Mutating an antibody Fv against a Listeria Imm59 family immunity protein

The surface covered by the antibody on this Imm59 family immunity protein from Listeria comprised an acidic loop, a strand ending in two glutamates, and a neighbouring hydrophobic patch. All structures and binding outcomes described here were computed, not measured.

Target sequence: MKRIDELQNIIYVEKLPVNVYNDHDLQPFEVVLQKEEERYQVFSTNERAGLQGIIVNFHSEEEAFEDMIMKARLMKKNYY

Starting Fv: VH: EVQLVESGGGLVQPGGSLRLSCAASGFSDSIYGMSWVRQAPGKGLEWVASIRRSRNRIDYADSVKGRFTISADTSKNTAYLQMNSLRAEDTAVYYCARLSESGNRLDLWGQGTLVTVSS VL: DIQMTQSPSSLSASVGDRVTITCRASQDIIFFLAWYQQKPGKAPKLLIYSADTLKSGVPSRFSGSGSGTDFTLTISSLQPEDFATYYCQQGVRSRKTFGQGTKVEIK

Predicted starting complex, target first:
Amino acid sequence: MKRIDELQNIIYVEKLPVNVYNDHDLQPFEVVLQKEEERYQVFSTNERAGLQGIIVNFHSEEEAFEDMIMKARLMKKNYY
Amino acid sequence: EVQLVESGGGLVQPGGSLRLSCAASGFSDSIYGMSWVRQAPGKGLEWVASIRRSRNRIDYADSVKGRFTISADTSKNTAYLQMNSLRAEDTAVYYCARLSESGNRLDLWGQGTLVTVSS
Amino acid sequence: DIQMTQSPSSLSASVGDRVTITCRASQDIIFFLAWYQQKPGKAPKLLIYSADTLKSGVPSRFSGSGSGTDFTLTISSLQPEDFATYYCQQGVRSRKTFGQGTKVEIK
């Protein structure tokens, strides 16, 4: 099983509040992962579905997913 | 040299139907999605509909919802816009445009095809 | 839907002038803002995406800035080929919306 498949399973099993590859319009209190050219971008949304904090860029899809999961676990703990 | 070519425009009476096609040719990289954007004579740009390959997500402008249907045939690298119950206000040049991978911009446009809805 | 309001609707300028066009969103779009150029009888073409990133091949006299709700397109030294209509477009939602356009004309 590829590492990406394991990470996607974690998202599913833990019901993490994420938006991966622009699956849906931005919602409040989610962690977003999107691909922009050769970079993977991760950021969180605030109560207005605007930017919370900064946008972090990764060259590795695996690293971006790991960052998103870490942030989404925190998001779920703090706001859900 | 990727190109988008629209076809199927023409003159139609109110209440009529037309089907627009948007064929992609040249460079065969992944097409993540396609949109239709229209421009009435002397007016600005209006987004009409989009289809994204991932999860077959489809979205419509409220002005066309229920009357227009966007679809795609990936085997032909072609997107379609079925327009039913046409009204005079649908008169416009219809552009197809490629969505970027993130879906937040339109990075390649066709030449447009004119649809005229008139008695 | 998110309303996009451009200012001004039109302007007259001379070759060499610095031109500034603004775009305001009715709600926060982060930086998901694109700028397009359209010449008469032609399709629009993408100039800038993600508020400030030039598409490949776009001259460096074009620049974009802004985040949240207020965005600006600047042409540092207007050239004859830059007389066109410019549109902003929000890309934060799947349902795209465009500004009404800004026509840049020869003075």
């Amino acid at each position: 099983m590829k590492r990406i498949d394991e990470l996607q399973n974690i998202i599913y099993v833990e019901k993490l509040p994420v938006n991966v590859y622009n699956d849906h319009d931005l919602q409040p209190f989610e962690v977003v992962l999107q691909k922009e050219e050769e970079r993977y971008q991760v950021f969180s949304t605030n109560e207005r579905a605007g930017l919370q904090g900064i946008i972090v860029n990764f060259h590795s899809e695996e690293e971006a997913f790991e960052d998103m999961i870490m942030k989404a676990r925190l998001m779920k703990k703090n706001y859900y | 040299e990727v190109q988008l070519v629209e076809s199927g425009g023409g003159l139609v009476q109110p209440g009529g139907s037309l089907r627009l096609s948007c064929a992609a040719s040249g460079f065969s990289d992944s097409i993540y999605g396609m949109s239709w954007v229209r421009q009435a004579p002397g007016k600005g740009l209006e987004w009409v509909a989009s289809i994204r390959r991932s999860r077959n997500r489809i979205d419509y402008a409220d002005s066309v919802k229920g009357r227009f249907t966007i679809s795609a045939d990936t085997s032909k690298n072609t997107a379609y816009l079925q327009m039913n119950s046409l009204r005079a206000e649908d008169t416009a040049v219809y552009y197809c445009a490629r969505l970027s991978e993130s879906g937040n911009r339109l990075d390649l446009w066709g030449q447009g095809t004119l649809v005229t809805v008139s008695s | 839907d998110i309303q996009m309001t451009q200012s001004p609707s039109s302007l007259s300028a001379s070759v060499g002038d610095r031109v500034t066009i603004t775009c305001r969103a009715s709600q926060d779009i982060i930086f998901f803002l694109a700028w397009y150029q359209q010449k008469p009888g032609k399709a629009p073409k993408l100039l800038i995406y993600s508020a400030d990133t030039l598409k490949s091949g776009v001259p460096s006299r074009f620049s974009g800035s802004g985040s949240g709700t207020d965005f600006t397109l600047t042409i540092s030294s207007l050239q004859p080929e830059d007389f066109a209509t410019y549109y902003c477009q929000q890309g934060v939602r799947s349902r795209k919306t465009f500004g009404q356009g800004t026509k840049v004309e020869i003075k």

Heavy chain (HC) and light chain (LC) residues were numbered sequentially along each chain, without an antibody numbering scheme. Each mutant was built on, and compared with, the working design, the best obtained up to that point.

The first mutant combined HC R55A, E101D and N104G. R55 had formed a salt bridge with target D23, E101 had rested against target K35, and N104 had grazed target Q34 and E36. Predicted affinity was far lower, and no reliable pose emerged. Losing the salt bridge may have contributed, although the mutations were not separated.

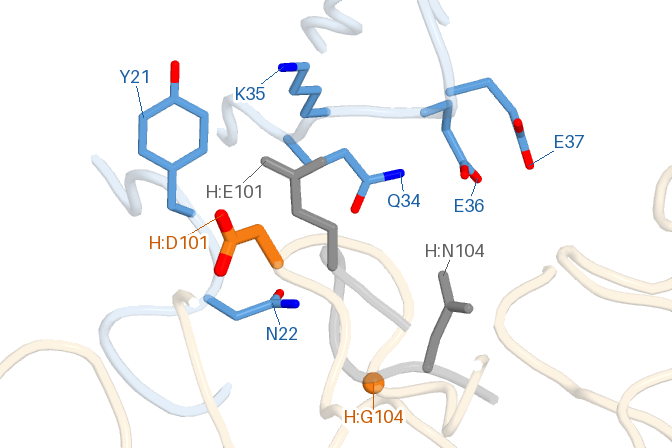
HC E101D and N104G near target N22, Q34, K35 and E36, with old side chains gray, new ones orange and target residues blue. The close-ups each come from a single predicted structure, whose polar contacts are dashed; the text goes by what most predictions agree on, which may be fewer bonds.

LC I30Y replaced an isoleucine in CDR-L1 that lay against target F43, G50 and L51. The calculation strongly disfavored it and could not place the antibody with confidence. The hydrophobic patch probably suited the shape of isoleucine better than a large ring with a polar tip.

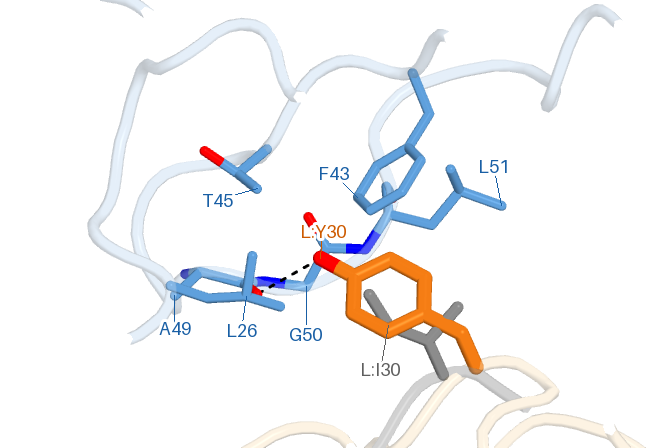
LC I30Y beside target F43, G50 and L51.

LC F32G, S50N and S94K came next. F32 had contacted target Q34 and F43, S50 had brushed target E36, and S94 had hydrogen-bonded to target D25 through both backbone and side chain. The modelled interface deteriorated. Although N50 gained a hydrogen bond to E36, G32 made no lasting contact, K94 kept only the backbone bond while resting against D25, and HC R57 lost its salt bridge to D25. These losses plausibly outweighed the gain.

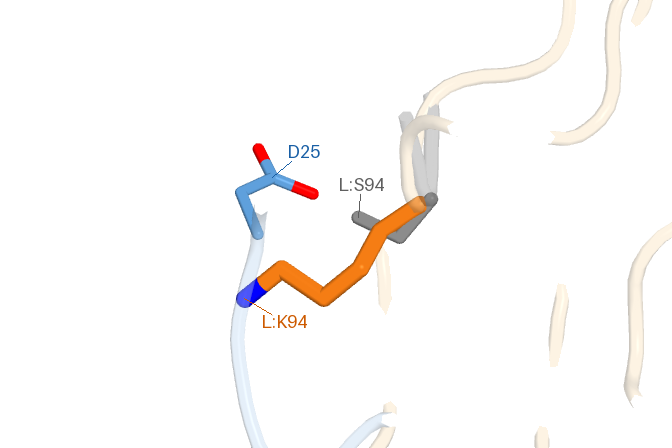
LC S94K beside target D25.

HC S102Y was paired with LC I30N and S50D. The original residues had, respectively, hydrogen-bonded to target E36, covered the hydrophobic patch and lightly touched E36. This mutant came out far behind in the prediction, without a dependable pose. Crowding at HC 102, polarity at LC 30 or repulsion between LC D50 and target E36 could each have been responsible.

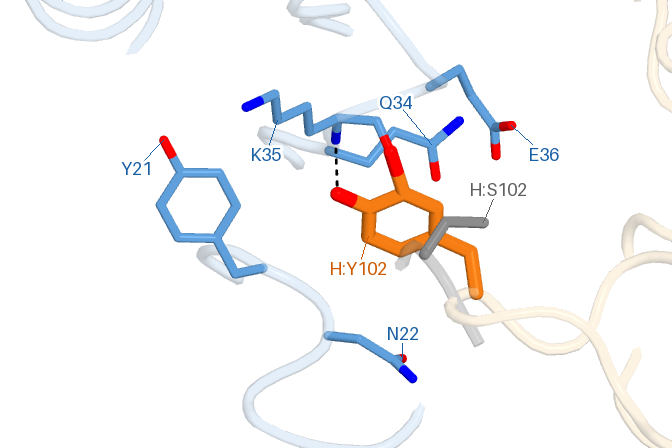
HC S102Y near target N22, Q34, K35 and E36.

HC E101P and R105L, with LC S94G, altered the contact with target K35, the salt bridges to target E36 and E37, and the hydrogen bonding to target D25, respectively. Together they were predicted to diminish binding sharply. The pose was uncertain, but the removal of three polar side chains, with proline constraining CDR-H3, offered a possible explanation.

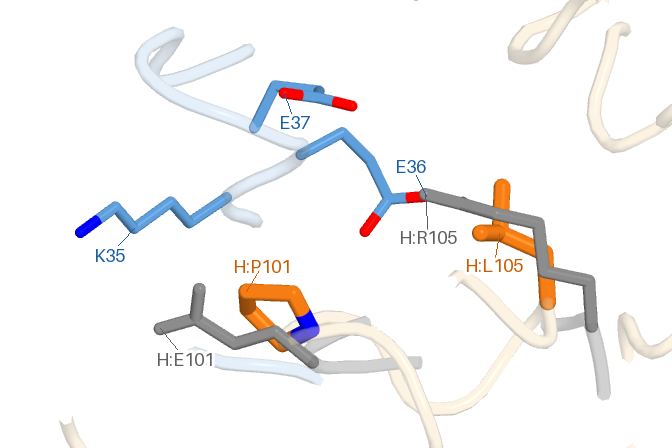
HC E101P and R105L near target K35, E36 and E37.

Another mutant carried HC R57Y and S102Q and LC Y49E. R57 had engaged the target D23 backbone, H24 and D25, while S102 and Y49 had hydrogen-bonded to target E36 and E37, respectively. Predicted affinity fell steeply, and no convincing complex was obtained. Removing a positive charge and adding a negative one probably suited this acidic surface poorly.

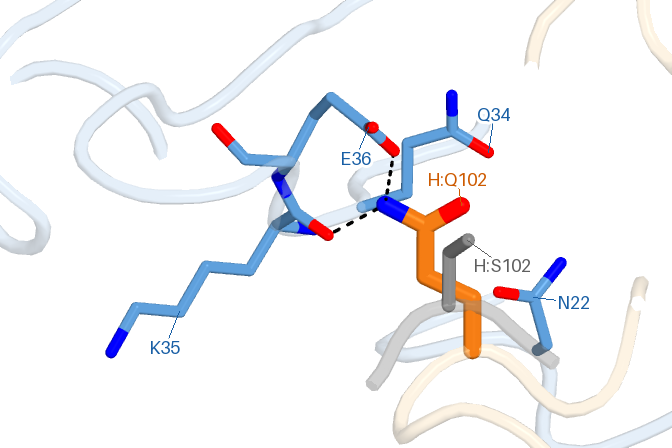
HC S102Q near target N22, Q34, K35 and E36.

HC R52F, LC I30L and LC S50I changed residues that had bonded to the target N22 backbone, sat on the hydrophobic patch and skimmed target E36, respectively. The combination was heavily disfavored by the calculation, leaving the pose unresolved. Phenylalanine could not have supplied arginine's hydrogen bond, though its share of the effect was unknown.

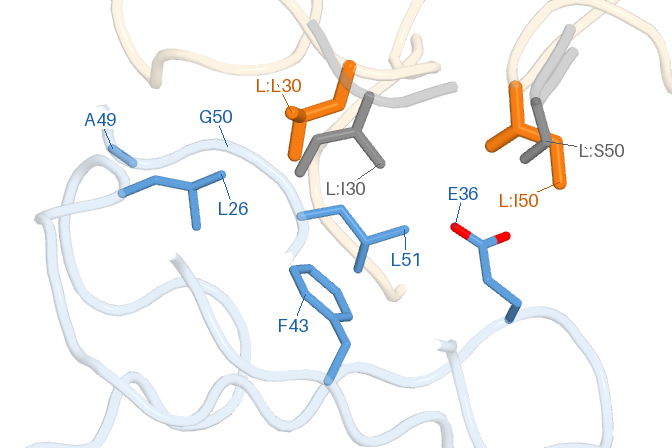
LC I30L and S50I near target E36, F43, G50 and L51.

HC N104R alone lengthened the CDR-H3 residue that had only grazed target Q34 and E36. The modelled interface improved, and this became the working design. R104 hydrogen-bonded to Q34, while HC R52 gained a bond to the target Y21 backbone, HC S102 bonded through its backbone to target N22, and HC R57 settled against target D23. A long, positive hydrogen-bond donor seemed to reach this polar site and steady its neighbours.

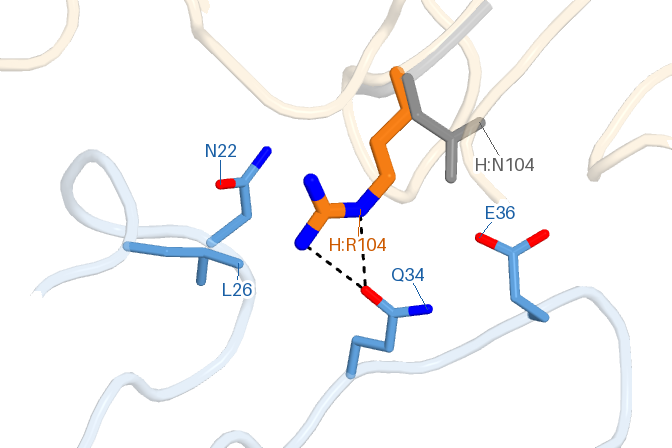
HC N104R near target N22, Q34 and E36.

HC Y32S, R53L and R105Y followed. Y32 and R53 had made no persistent target contact, whereas R105 by then bridged only to target E36. The mutant came out ahead in the prediction, and all three mutations were carried forward. S32 and L53 remained out of contact, and Y105 lay against E36. HC S100 gained a hydrogen bond to E36, HC S102 paired backbones with target K35, and HC R55 met target Y21, although some contacts disappeared, including the bond from LC Y49 to target E37. Closer seating of CDR-H3 on the strand may have compensated for the lost salt bridge, but no single mutation could be credited.

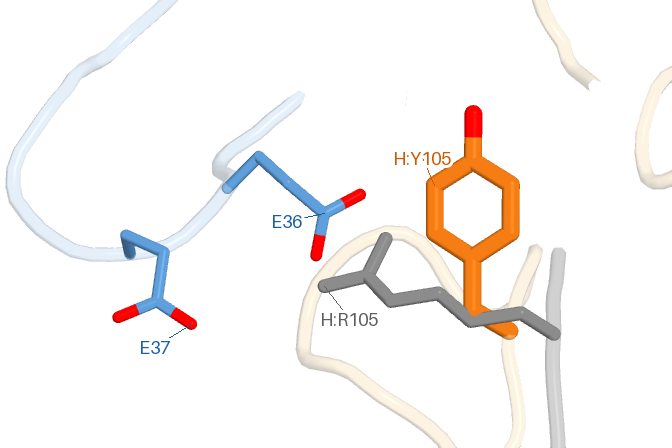
HC R105Y beside target E36 and E37.

HC G33S added a small side chain at a CDR-H1 position with no steady target contact. Predicted affinity was essentially unchanged, and the mutation was not kept. The serine likewise stayed clear of the target, which probably explained its neutrality.

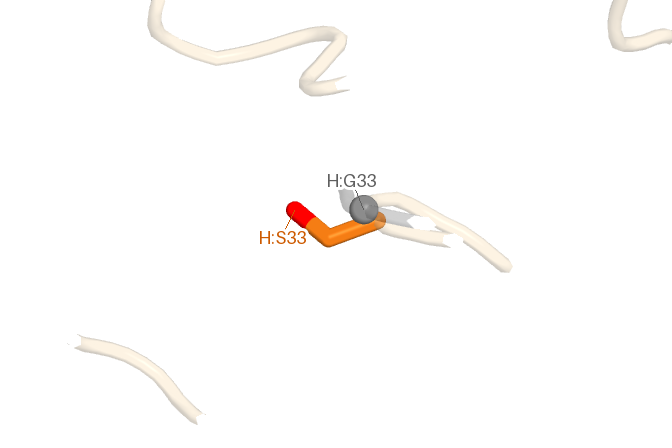
HC G33S, with no target residue close enough to be drawn.

LC F31K, T53N and R93N were introduced together. F31 had rested on target I55 and R93 on target D25, while T53 had no regular partner. The set was predicted to boost binding and entered the working design. K31 and N53 made no steady contact, N93 only brushed D25, and LC F32 took over the contact with I55. These contacts did not clearly explain the gain.

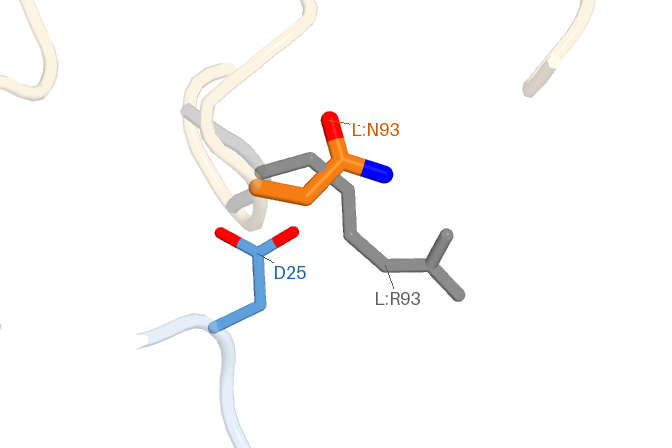
LC R93N beside target D25.

HC R57L and R104M were combined with LC Y49H. R57 had bound the target D23 backbone and D25, R104 had hydrogen-bonded to target N22 and Q34, and Y49 had lain against target E36 and E37. The modelled interface deteriorated greatly. L57 and M104 merely rested against D23 and Q34, respectively, and HC S100 and E101 lost their bonds to E36. New hydrogen bonds from H49 to E37 and HC Y105 to E36 apparently could not offset the loss of two arginines.

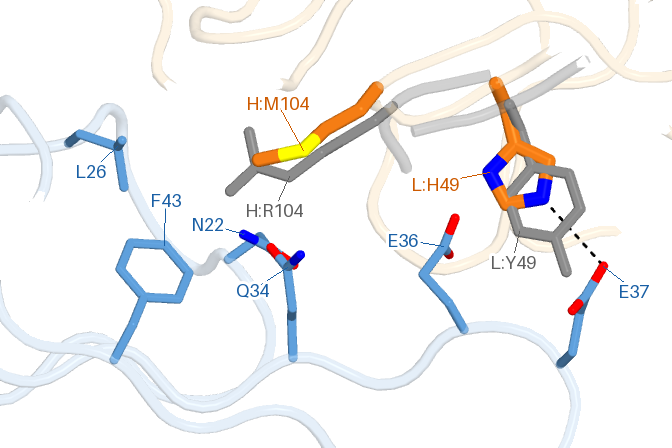
HC R104M and LC Y49H near target N22, Q34, E36 and E37.

LC I30F revisited the isoleucine, which now touched target G50 and L51. Predicted affinity was much lower. The ring kept both contacts and added target L26, so lost contacts were not the explanation. As with tyrosine, shape may have mattered more than added hydrophobic surface.

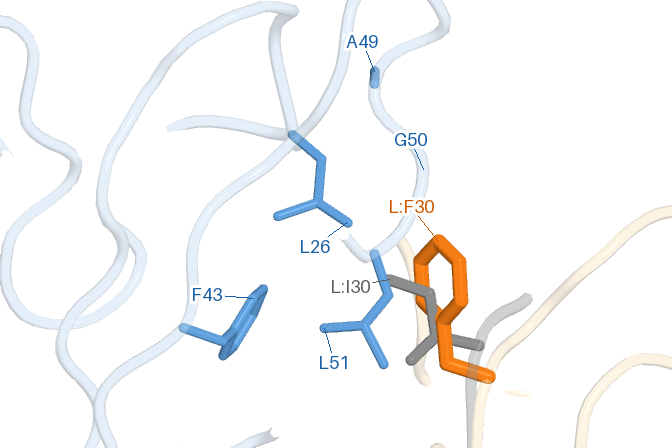
LC I30F near target L26, G50 and L51.

HC S100I and R104D, with LC I30L, replaced the residues bonding to target E36, bonding to target N22 and Q34, and covering target G50 and L51, respectively. The calculation strongly disfavored this mutant and gave no trustworthy pose. Losing a hydroxyl and reversing a charge near E36 were likely liabilities, so leucine could not be judged separately.

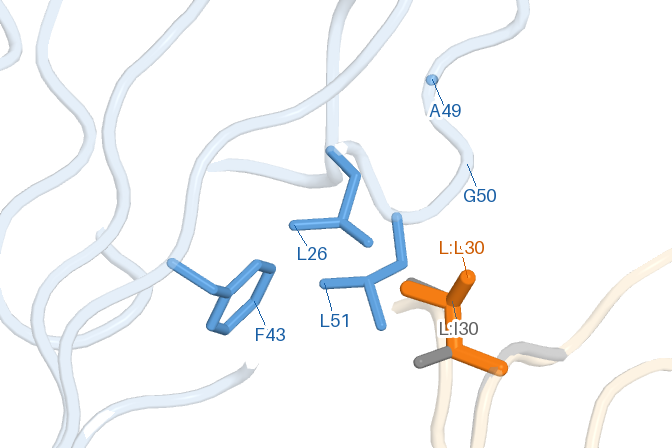
LC I30L, laid onto the earlier design's pose, near target F43, G50 and L51.

HC R55G and Y105R were joined by LC N93K. R55 had engaged the target V20 backbone, Y21 and D23, Y105 had lain against target E36, and N93 had brushed target D25. The mutant came out behind in the prediction. R105 restored salt bridges to target E36 and E37, and K93 contacted D25, but G55 made no steady contact and three hydrogen bonds from HC 100–102 to target K35 and E36 vanished. The added salt bridges seemed insufficient to repay these losses.

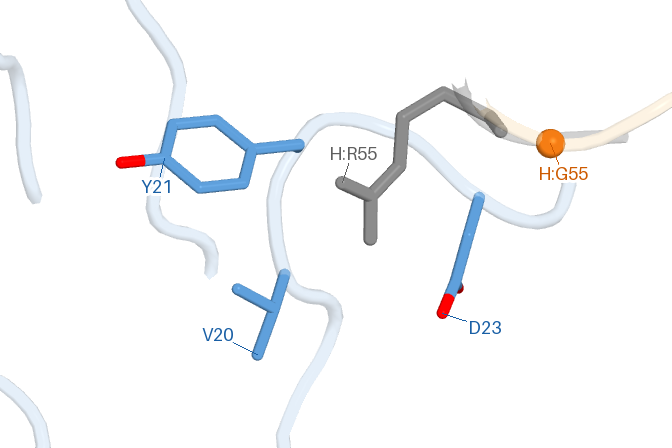
HC R55G near target V20, Y21 and D23.

The best design overall therefore carried HC Y32S, R53L, N104R and R105Y and LC F31K, T53N and R93N. Its interface was confidently modelled, and its predicted affinity was far higher than at the start.

Final Fv: VH: EVQLVESGGGLVQPGGSLRLSCAASGFSDSISGMSWVRQAPGKGLEWVASIRLSRNRIDYADSVKGRFTISADTSKNTAYLQMNSLRAEDTAVYYCARLSESGRYLDLWGQGTLVTVSS VL: DIQMTQSPSSLSASVGDRVTITCRASQDIIKFLAWYQQKPGKAPKLLIYSADNLKSGVPSRFSGSGSGTDFTLTISSLQPEDFATYYCQQGVNSRKTFGQGTKVEIK

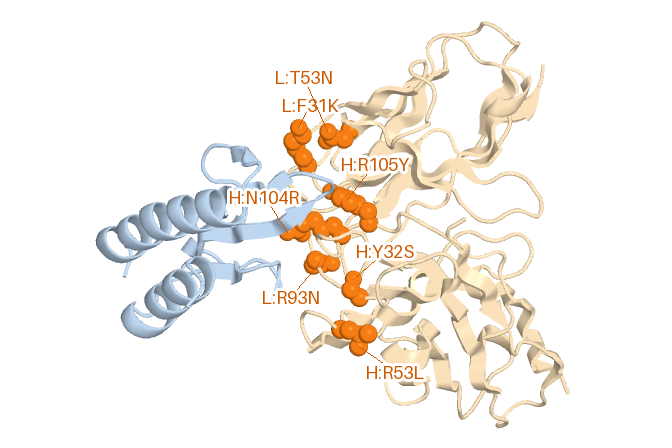
The whole final complex, with the target pale blue, the binder pale orange and side chains differing from the start as orange spheres.

Taken together, the predictions favored arginines at HC 52, 55 and 57, donating hydrogen bonds to the backbone of target V20–D23 and pairing with target D23 and D25, alongside a serine at LC 94 for D25. Along the target strand, they favored small hydroxyl side chains at HC 100 and 102 for E36, glutamate at HC 101 for K35, and tyrosines at HC 105 and LC 49 against the glutamates, with LC K55 bridging to E37. Most of these preferences rested on contacts and combined mutations. The clearest were for arginine over asparagine at HC 104, reaching target N22 and Q34, and for isoleucine at LC 30, which covered the hydrophobic patch together with LC F32. The calculations argued against aromatic rings at LC 30 and, less directly, against removing the contacting arginines at HC 52, 55, 57 and 104, enlarging the CDR-H3 serines, or adding negative charge near target E36 and E37.